# Nanobody substitutions against a DUF1573 protein

A tyrosine stands out among the strands of the target, a DUF1573 domain-containing protein from Odoribacteraceae, with acidic and hydrophobic side chains nearby. All structures and binding effects here are computed, and none has been checked by experiment.

Target sequence: MYKIILSLLCILGYSCTAPKPDLVLSTSIYDFGILETNHIYKGAVIIKNAGKGVLKIQAVDPDCSCTDVSVTKKELSAGDTCLLKFIYNTHLKSGKYENYICITANTDSLVHILQINSLVDL

Starting nanobody: QVQLQESGGGLVQAGGSLRLSCAASGRTFSIASYGWFRKAPGKEREFVAAILLRFGKAYYADSVKGRFAFSRDNAKNTVYLQMNSLKPEDTAVYYCVAQTGKTYYTFSEENFDYWGQGTQVTVSS

Structure prediction before any mutation:
């Protein structure tokens, strides 16, 4: 019965597609909180491949030269994780900031975004 | 709130070029990204290209990389799609799209709040 049902689903045109990656961030917003100006701060979030296909991280781009970004792995097997690491420079900053990191990958959505918040010298 | 008007479509021979324009009006200060989608007969609507304004970077579907170029004129609130080395499979209605607000999750069509009426591009073999 279950074996026949599985075969019928394939015959009825259910897609037997290649396994797809699925990029999941441990958070979409990273909050540094209150920071001092003219300092360097480090942060990290976890990237997980929650899909069944191999996840390939093609690029990581900050929205500001104040942020330096890297990943600890560029290819993740199903269920694997890596770190998205960033270094935030508050040089000449004062006030509230929202900064962004864009991650480009071989996923259906192509881009994935992390927001980084800070309050500098307040 | 935002209106988008495409222009520059037409008929062109394979290997030729066209430049699409999209003029934005209304609350253009709220625009976070511009993009282009296309709809070919018998196919689903598909992503072509987009620019994330905060990053100043354009992104392309694999099928158009190296042939299409996205550009923008801030003073005119206008974006352009330069389409080079056109192929018959590029034949479609091209839609200018925009996202407003703060969130830039994906280039899926449901994430674009505003759509132009479309402009026909036809590439003859």
């Amino acid at each position: 019965m279950y074996k026949i049902i599985l075969s019928l689903l394939c015959i009825l045109g259910y897609s037997c597609t290649a396994p797809k990656p699925d990029l999941v961030l441990s958070t979409s917003i990273y909050d540094f909180g209150i920071l001092e100006t003219n300092h360097i701060y480090k942060g990290a979030v976890i990237i997980k491949n929650a899909g069944k296909g191999v996840l390939k991280i093609q690029a990581v781009d900050p929205d500001c030269s104040c942020t330096d970004v890297s990943v600890t792995k560029k290819e993740l097997s199903a269920g694997d994780t890596c770190l998205l690491k960033f270094i935030y420079n508050t040089h000449l900053k004062s006030g509230k900031y929202e900064n962004y990191i864009c991650i480009t990958a071989n996923t259906d959505s192509l881009v994935h975004i992390l927001q980084i918040n800070s309050l500098v010298d307040l | 709130q935002v209106q988008l008007q495409e222009s520059g479509g037409g008929l062109v021979q394979a290997g030729g070029s066209l430049r699409l324009s999209c003029a934005a009006s209304g609350r253009t200060f709220s625009i976070a990204s511009y993009g282009w989608f296309r709809k070919a007969p018998g196919k689903e609507r598909e992503f072509v290209a987009a620019i994330l304004l905060r990053f100043g970077k354009a992104y392309y579907a694999d099928s158009v990389k190296g042939r299409f170029a996205f550009s923008r004129d801030n003073a005119k609130n206008t974006v352009y799609l330069q389409m080079n080395s056109l192929k018959p499979e590029d034949t479609a209605v091209y839609y200018c799209v925009a996202q407003t607000g703060k969130t830039y999750y994906t280039f899926s069509e449901e994430n674009f709040d505003y759509w132009g009426q479309g402009t026909q591009v036809t590439v003859s073999s």

Numbering runs sequentially along each chain, without an antibody scheme. The binder's CDR2 loop meets that tyrosine, target Tyr100, while CDR3 lies along target residues 109 to 113. Each variant is built from and compared with the incumbent, the best design so far.

## Variant 1

Q: Is the target predicted to be bound less tightly after Leu52→Val?

A: Yes, less tightly. CDR2's Leu52 only grazes target Cys102 and Ile113, yet shorter valine leaves no reliable pose. Leucine may support the loop's shape.

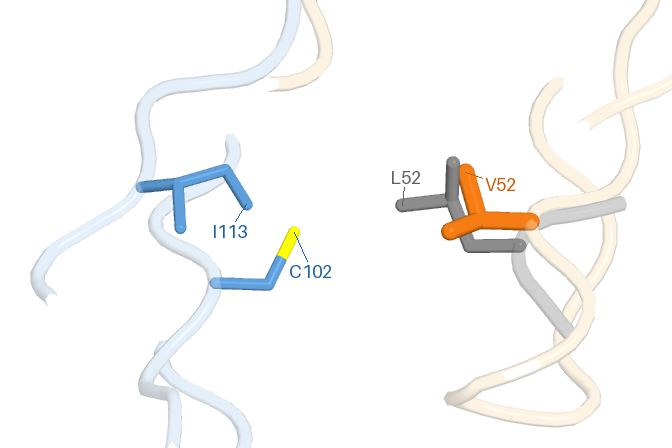
Leu52→Val near target Cys102 and Ile113, with old side chains gray, new ones orange and target residues blue. The close-ups each come from a single predicted structure, whose polar contacts are dashed; the text counts only contacts that most of the models share.

## Variant 2

Q: What do Arg54→Glu, Phe55→Trp and Tyr105→Phe do to predicted affinity?

A: They reduce it sharply, and the pose becomes uncertain. In the incumbent, Arg54 forms a salt bridge with target Asp63, Phe55 nestles against target residues 61 to 63 and 100 to 102, and Tyr105 brushes target Val111. Glutamate could repel Asp63 and tryptophan could crowd the site, but neither is tested alone.

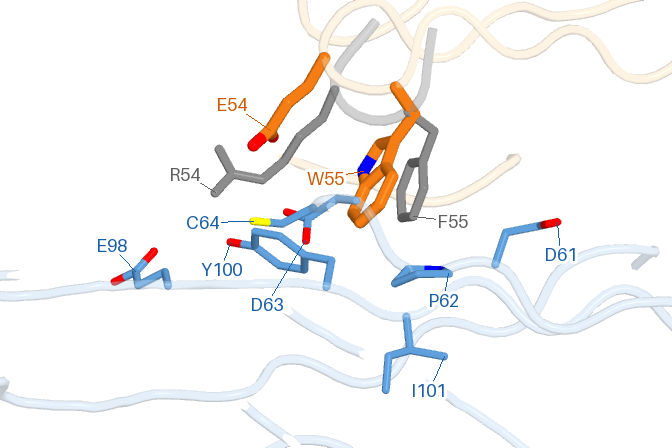
Phe55→Trp and Arg54→Glu laid onto the earlier pose, near target Asp61, Asp63 and Tyr100.

## Variant 3

Q: Where does Leu52→Val with Phe55→Leu and Tyr105→Ile land relative to the incumbent?

A: Far below it in predicted binding, without a dependable pose. Val52 is already unfavorable alone, and losing Phe55's broad ring against target Pro62 and Tyr100 plausibly adds to the cost.

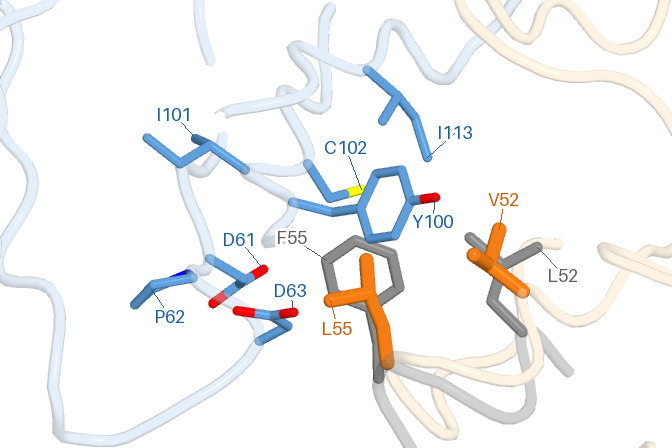
Phe55→Leu and Leu52→Val near target Pro62, Tyr100 and Ile113.

## Variant 4

Q: How do Leu52→Asn, Arg54→Ser and Tyr105→Phe look for binding?

A: Poor; predicted binding deteriorates greatly and no clear pose emerges. Serine cannot form the salt bridge to target Asp63, and asparagine makes a hydrophobic position polar. Either could contribute.

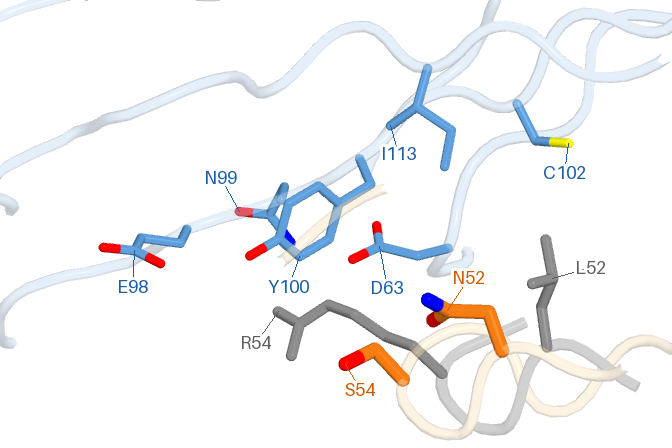
Arg54→Ser and Leu52→Asn near target Asp63, Tyr100 and Cys102.

## Variant 5

Q: Is the variant with Leu52→Glu and Phe107→Leu worse at binding than the incumbent?

A: Yes, far worse in the model, which cannot place it reliably. The incumbent's Phe107 rests on target Leu110 and Val111. Leucine keeps that hydrophobic character, so a charge at binder position 52 seems the likelier problem.

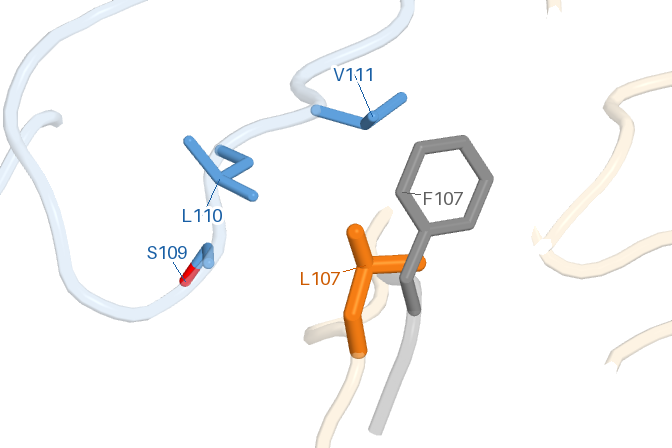
Phe107→Leu near target Ser109, Leu110 and Val111.

## Variant 6

Q: Will the target be bound less tightly after Leu52→Phe, Arg54→Gly and Phe107→Leu?

A: Yes, much less tightly by prediction, with the pose unresolved. Glycine removes the side chain that reaches target Asp63, while a bulkier residue 52 might distort CDR2. Leu107's share cannot be separated.

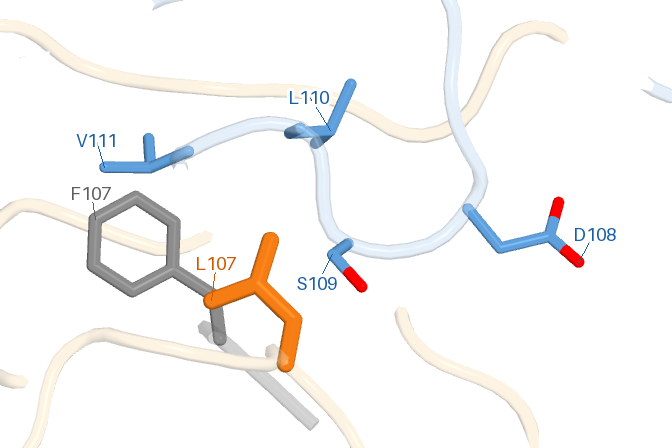
Phe107→Leu beside target residues Asp108 to Val111.

## Variant 7

Q: What do Leu52→Ile, Arg54→Asn and Tyr104→Glu do to affinity?

A: They greatly reduce predicted affinity and leave no trustworthy pose. The Arg54 salt bridge goes, and a charge replaces the ring touching target Ile113. Isoleucine also branches near the backbone like valine, which may suit binder position 52 poorly.

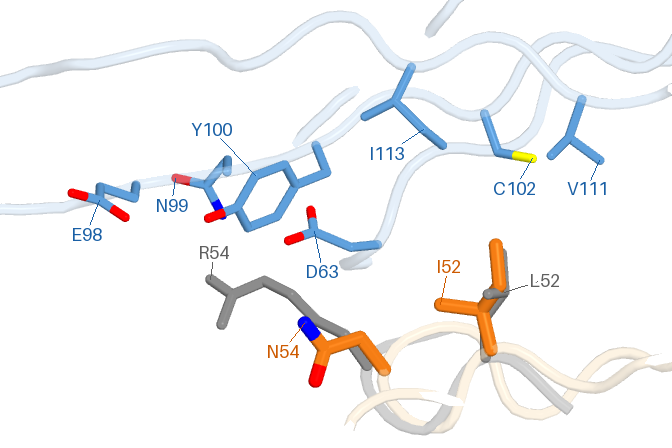
Arg54→Asn and Leu52→Ile near target Asp63, Tyr100 and Ile113.

## Variant 8

Q: Where does the Tyr104→Gln variant land relative to the incumbent?

A: Above it in predicted binding, so it becomes the incumbent. Tyr104 lies against target Ile113, whereas Gln104 makes no lasting contact. Instead, binder Tyr105 takes up Ile113 and binder Lys57 settles against target Asp61. Removing the ring may let the loops seat better.

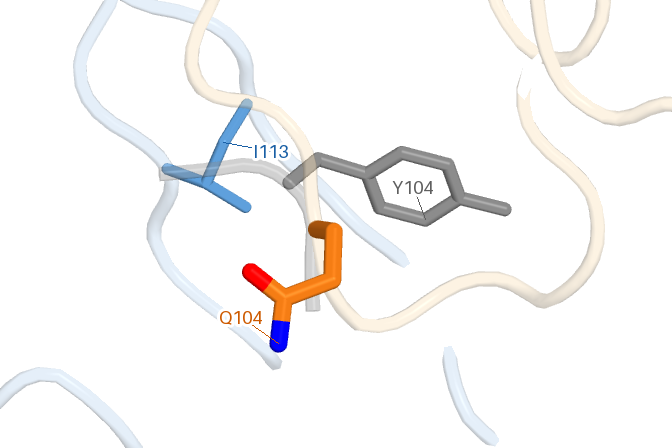
Tyr104→Gln near target Ile113.

## Variant 9

Q: How do Thr103→Leu and Asn111→Ser look for binding?

A: Unremarkable, with predicted binding about unchanged, so the incumbent stays. Neither CDR3 position holds a steady contact with the target before or after.

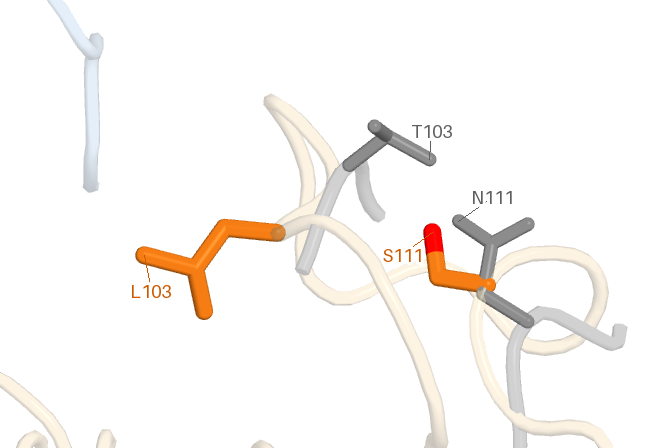
Thr103→Leu and Asn111→Ser, with no target residue close enough to draw.

## Variant 10

Q: Is the variant with Arg54→Asn, Lys102→Leu and Phe107→Leu worse at binding than the incumbent?

A: No, it is predicted to be far better, and all three substitutions carry forward. Binder residue 102 trades a salt bridge with target Glu98 for hydrophobic contact with target Tyr100. Leu107 keeps target Leu110 and Val111, while Asn54 loses the bridge to target Asp63.

Elsewhere, Gln104 gains contact with target Ser28 and a backbone-to-backbone hydrogen bond with target Ile113, and Tyr105 shifts to target His112. A better-seated CDR3 may outweigh the lost bridges, though no single substitution can be credited.

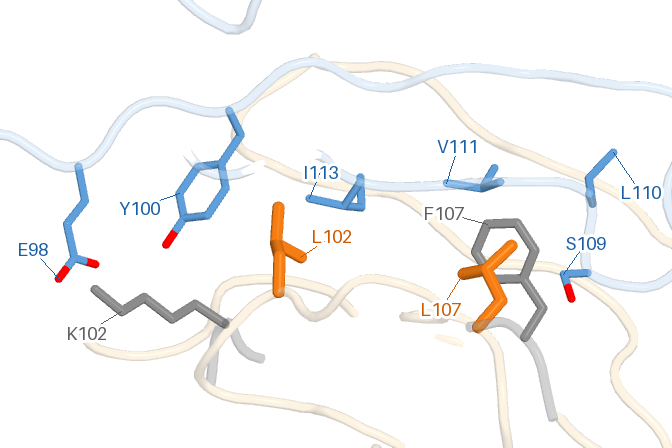
Phe107→Leu and Lys102→Leu near target Glu98, Tyr100, Leu110 and Val111.

## Variant 11

Q: Will the target be bound less tightly after Gln104→Tyr and Leu107→Phe?

A: Yes, the prediction is much weaker binding. Phe107 touches the same residues as leucine. Tyr104 hydrogen-bonds to the backbone of target Leu23 and Leu25, but gives up Ser28 and the backbone bond to Ile113. New contacts need not compensate for those they displace.

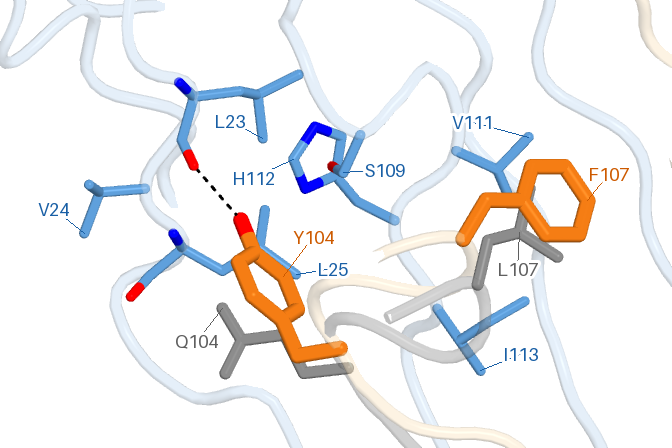
Gln104→Tyr and Leu107→Phe near target Leu23, Leu25, Val111 and Ile113.

## Variant 12

Q: What do Asn54→Gln, Tyr59→Trp and Thr103→Ile do to affinity?

A: They reduce it steeply in the model. Gln54 gains a hydrogen bond to target Asp63, and Trp59 extends beyond target Cys102 and Val111 to Thr104 and Leu110. Ile103 remains marginal. However, binder Gln104 loses its backbone bond and Tyr105 leaves target His112, suggesting that CDR3 is displaced.

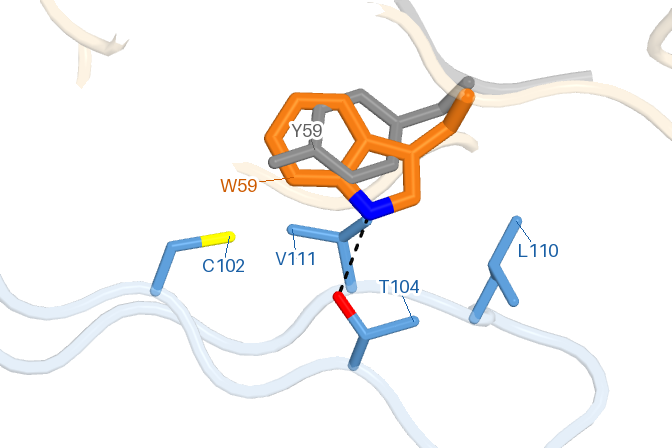
Tyr59→Trp near target Cys102, Thr104, Leu110 and Val111.

## Variant 13

Q: Where does Asn54→Arg with Gly56→Asp land relative to the incumbent?

A: Above it in predicted binding, and both substitutions are kept. Where asparagine only skims target Asp63 and Tyr100, long, positive arginine lies against both, restoring the Asp63 salt bridge and hydrogen-bonding to the Glu98 backbone. That probably explains the gain, although Asp56, which makes no steady contact, could act indirectly.

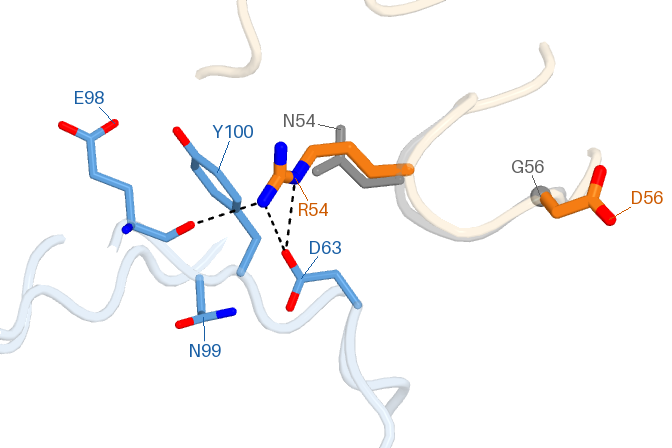
Asn54→Arg and Gly56→Asp near target Asp63, Glu98 and Tyr100.

## Variant 14

Q: How do Tyr59→Phe, Gln104→Met and Leu107→Ile look for binding?

A: Poor; computed binding deteriorates markedly. Phe59 slips off target Cys102 toward Thr104 and Leu110, Ile107 swaps target Val111 for Asp108, and Met104 loses both Ser28 and the backbone bond. The losses are too widespread to assign to one substitution.

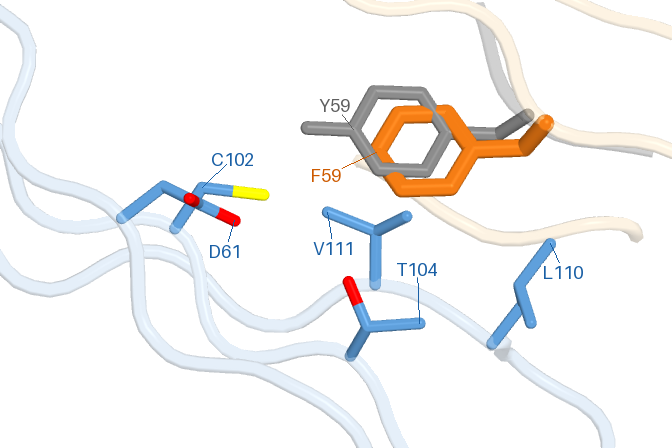
Tyr59→Phe near target Cys102, Thr104, Leu110 and Val111.

## Variant 15

Q: Is the Phe55→Arg variant worse at binding than the incumbent?

A: Yes, it is predicted to be far worse, with no credible pose. Target Asp61 and Asp63 might seem to invite arginine, but the ring also covers Pro62, Tyr100, Ile101 and Cys102. This spot apparently needs flat, hydrophobic bulk more than charge.

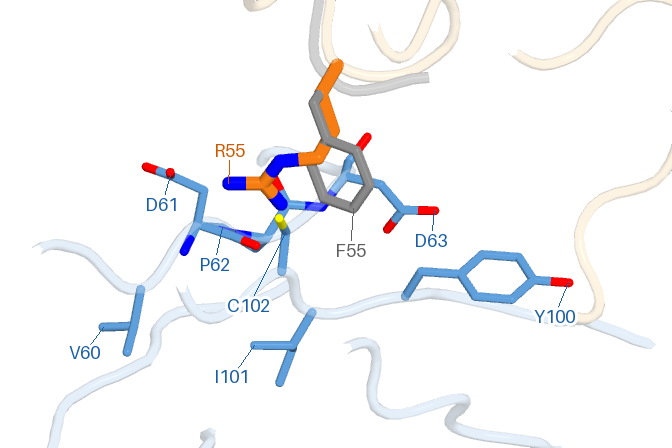
Phe55→Arg laid onto the earlier pose, near target Asp61, Pro62, Asp63 and Tyr100.

## Variant 16

Q: Will the target be bound less tightly after Gln104→Arg?

A: Yes, predicted binding is far weaker. Arginine makes only glancing contacts, including with target Leu23 and His112, and loses Ser28 and the backbone bond to Ile113. A long, charged side chain probably keeps CDR3 from lying close to the strand.

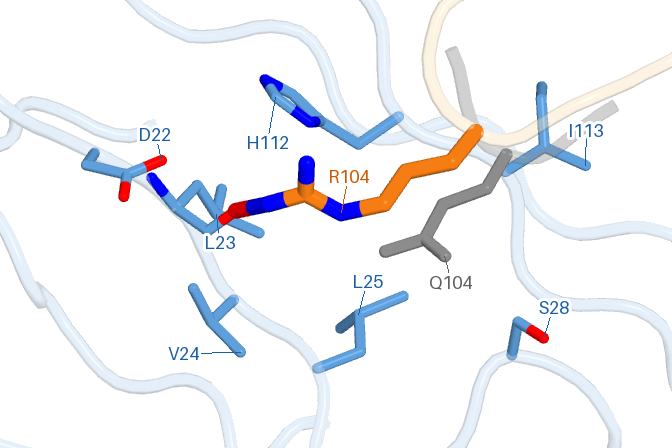
Gln104→Arg near target Leu23, Ser28, His112 and Ile113.

## What the target favors

Variant 13 is the overall best, with a confidently modelled interface and far better predicted binding than the start. It carries Gly56→Asp, Lys102→Leu, Tyr104→Gln and Phe107→Leu.

Final nanobody: QVQLQESGGGLVQAGGSLRLSCAASGRTFSIASYGWFRKAPGKEREFVAAILLRFDKAYYADSVKGRFAFSRDNAKNTVYLQMNSLKPEDTAVYYCVAQTGLTQYTLSEENFDYWGQGTQVTVSS

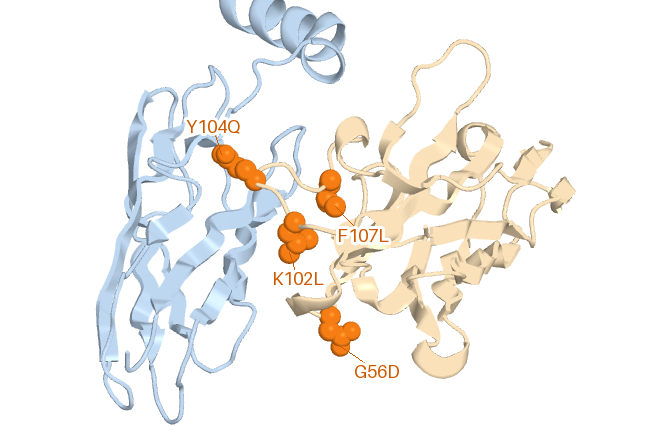
The final complex, with the target pale blue, the binder pale orange and side chains that differ from the start as orange spheres.

In CDR2, the predictions favor Phe55's ring against target Pro62 and Tyr100, flanked by positive Arg54 and Lys57 pairing with target Asp63 and Asp61. Tyr59 covers target Cys102 and Val111, and Leu52 is best left alone.

In CDR3, they favor hydrophobic Leu102 against target Tyr100 and Leu107 against target Leu110 and Val111, although these arrived together. Neutral, polar Gln104 accompanies the backbone bond to target Ile113, with binder Tyr105 and Thr106 resting on target His112 and Ile113. The predictions argue against replacing Phe55, putting a ring or charge at binder position 104, or adding contacts at the expense of CDR3's fit along the strand.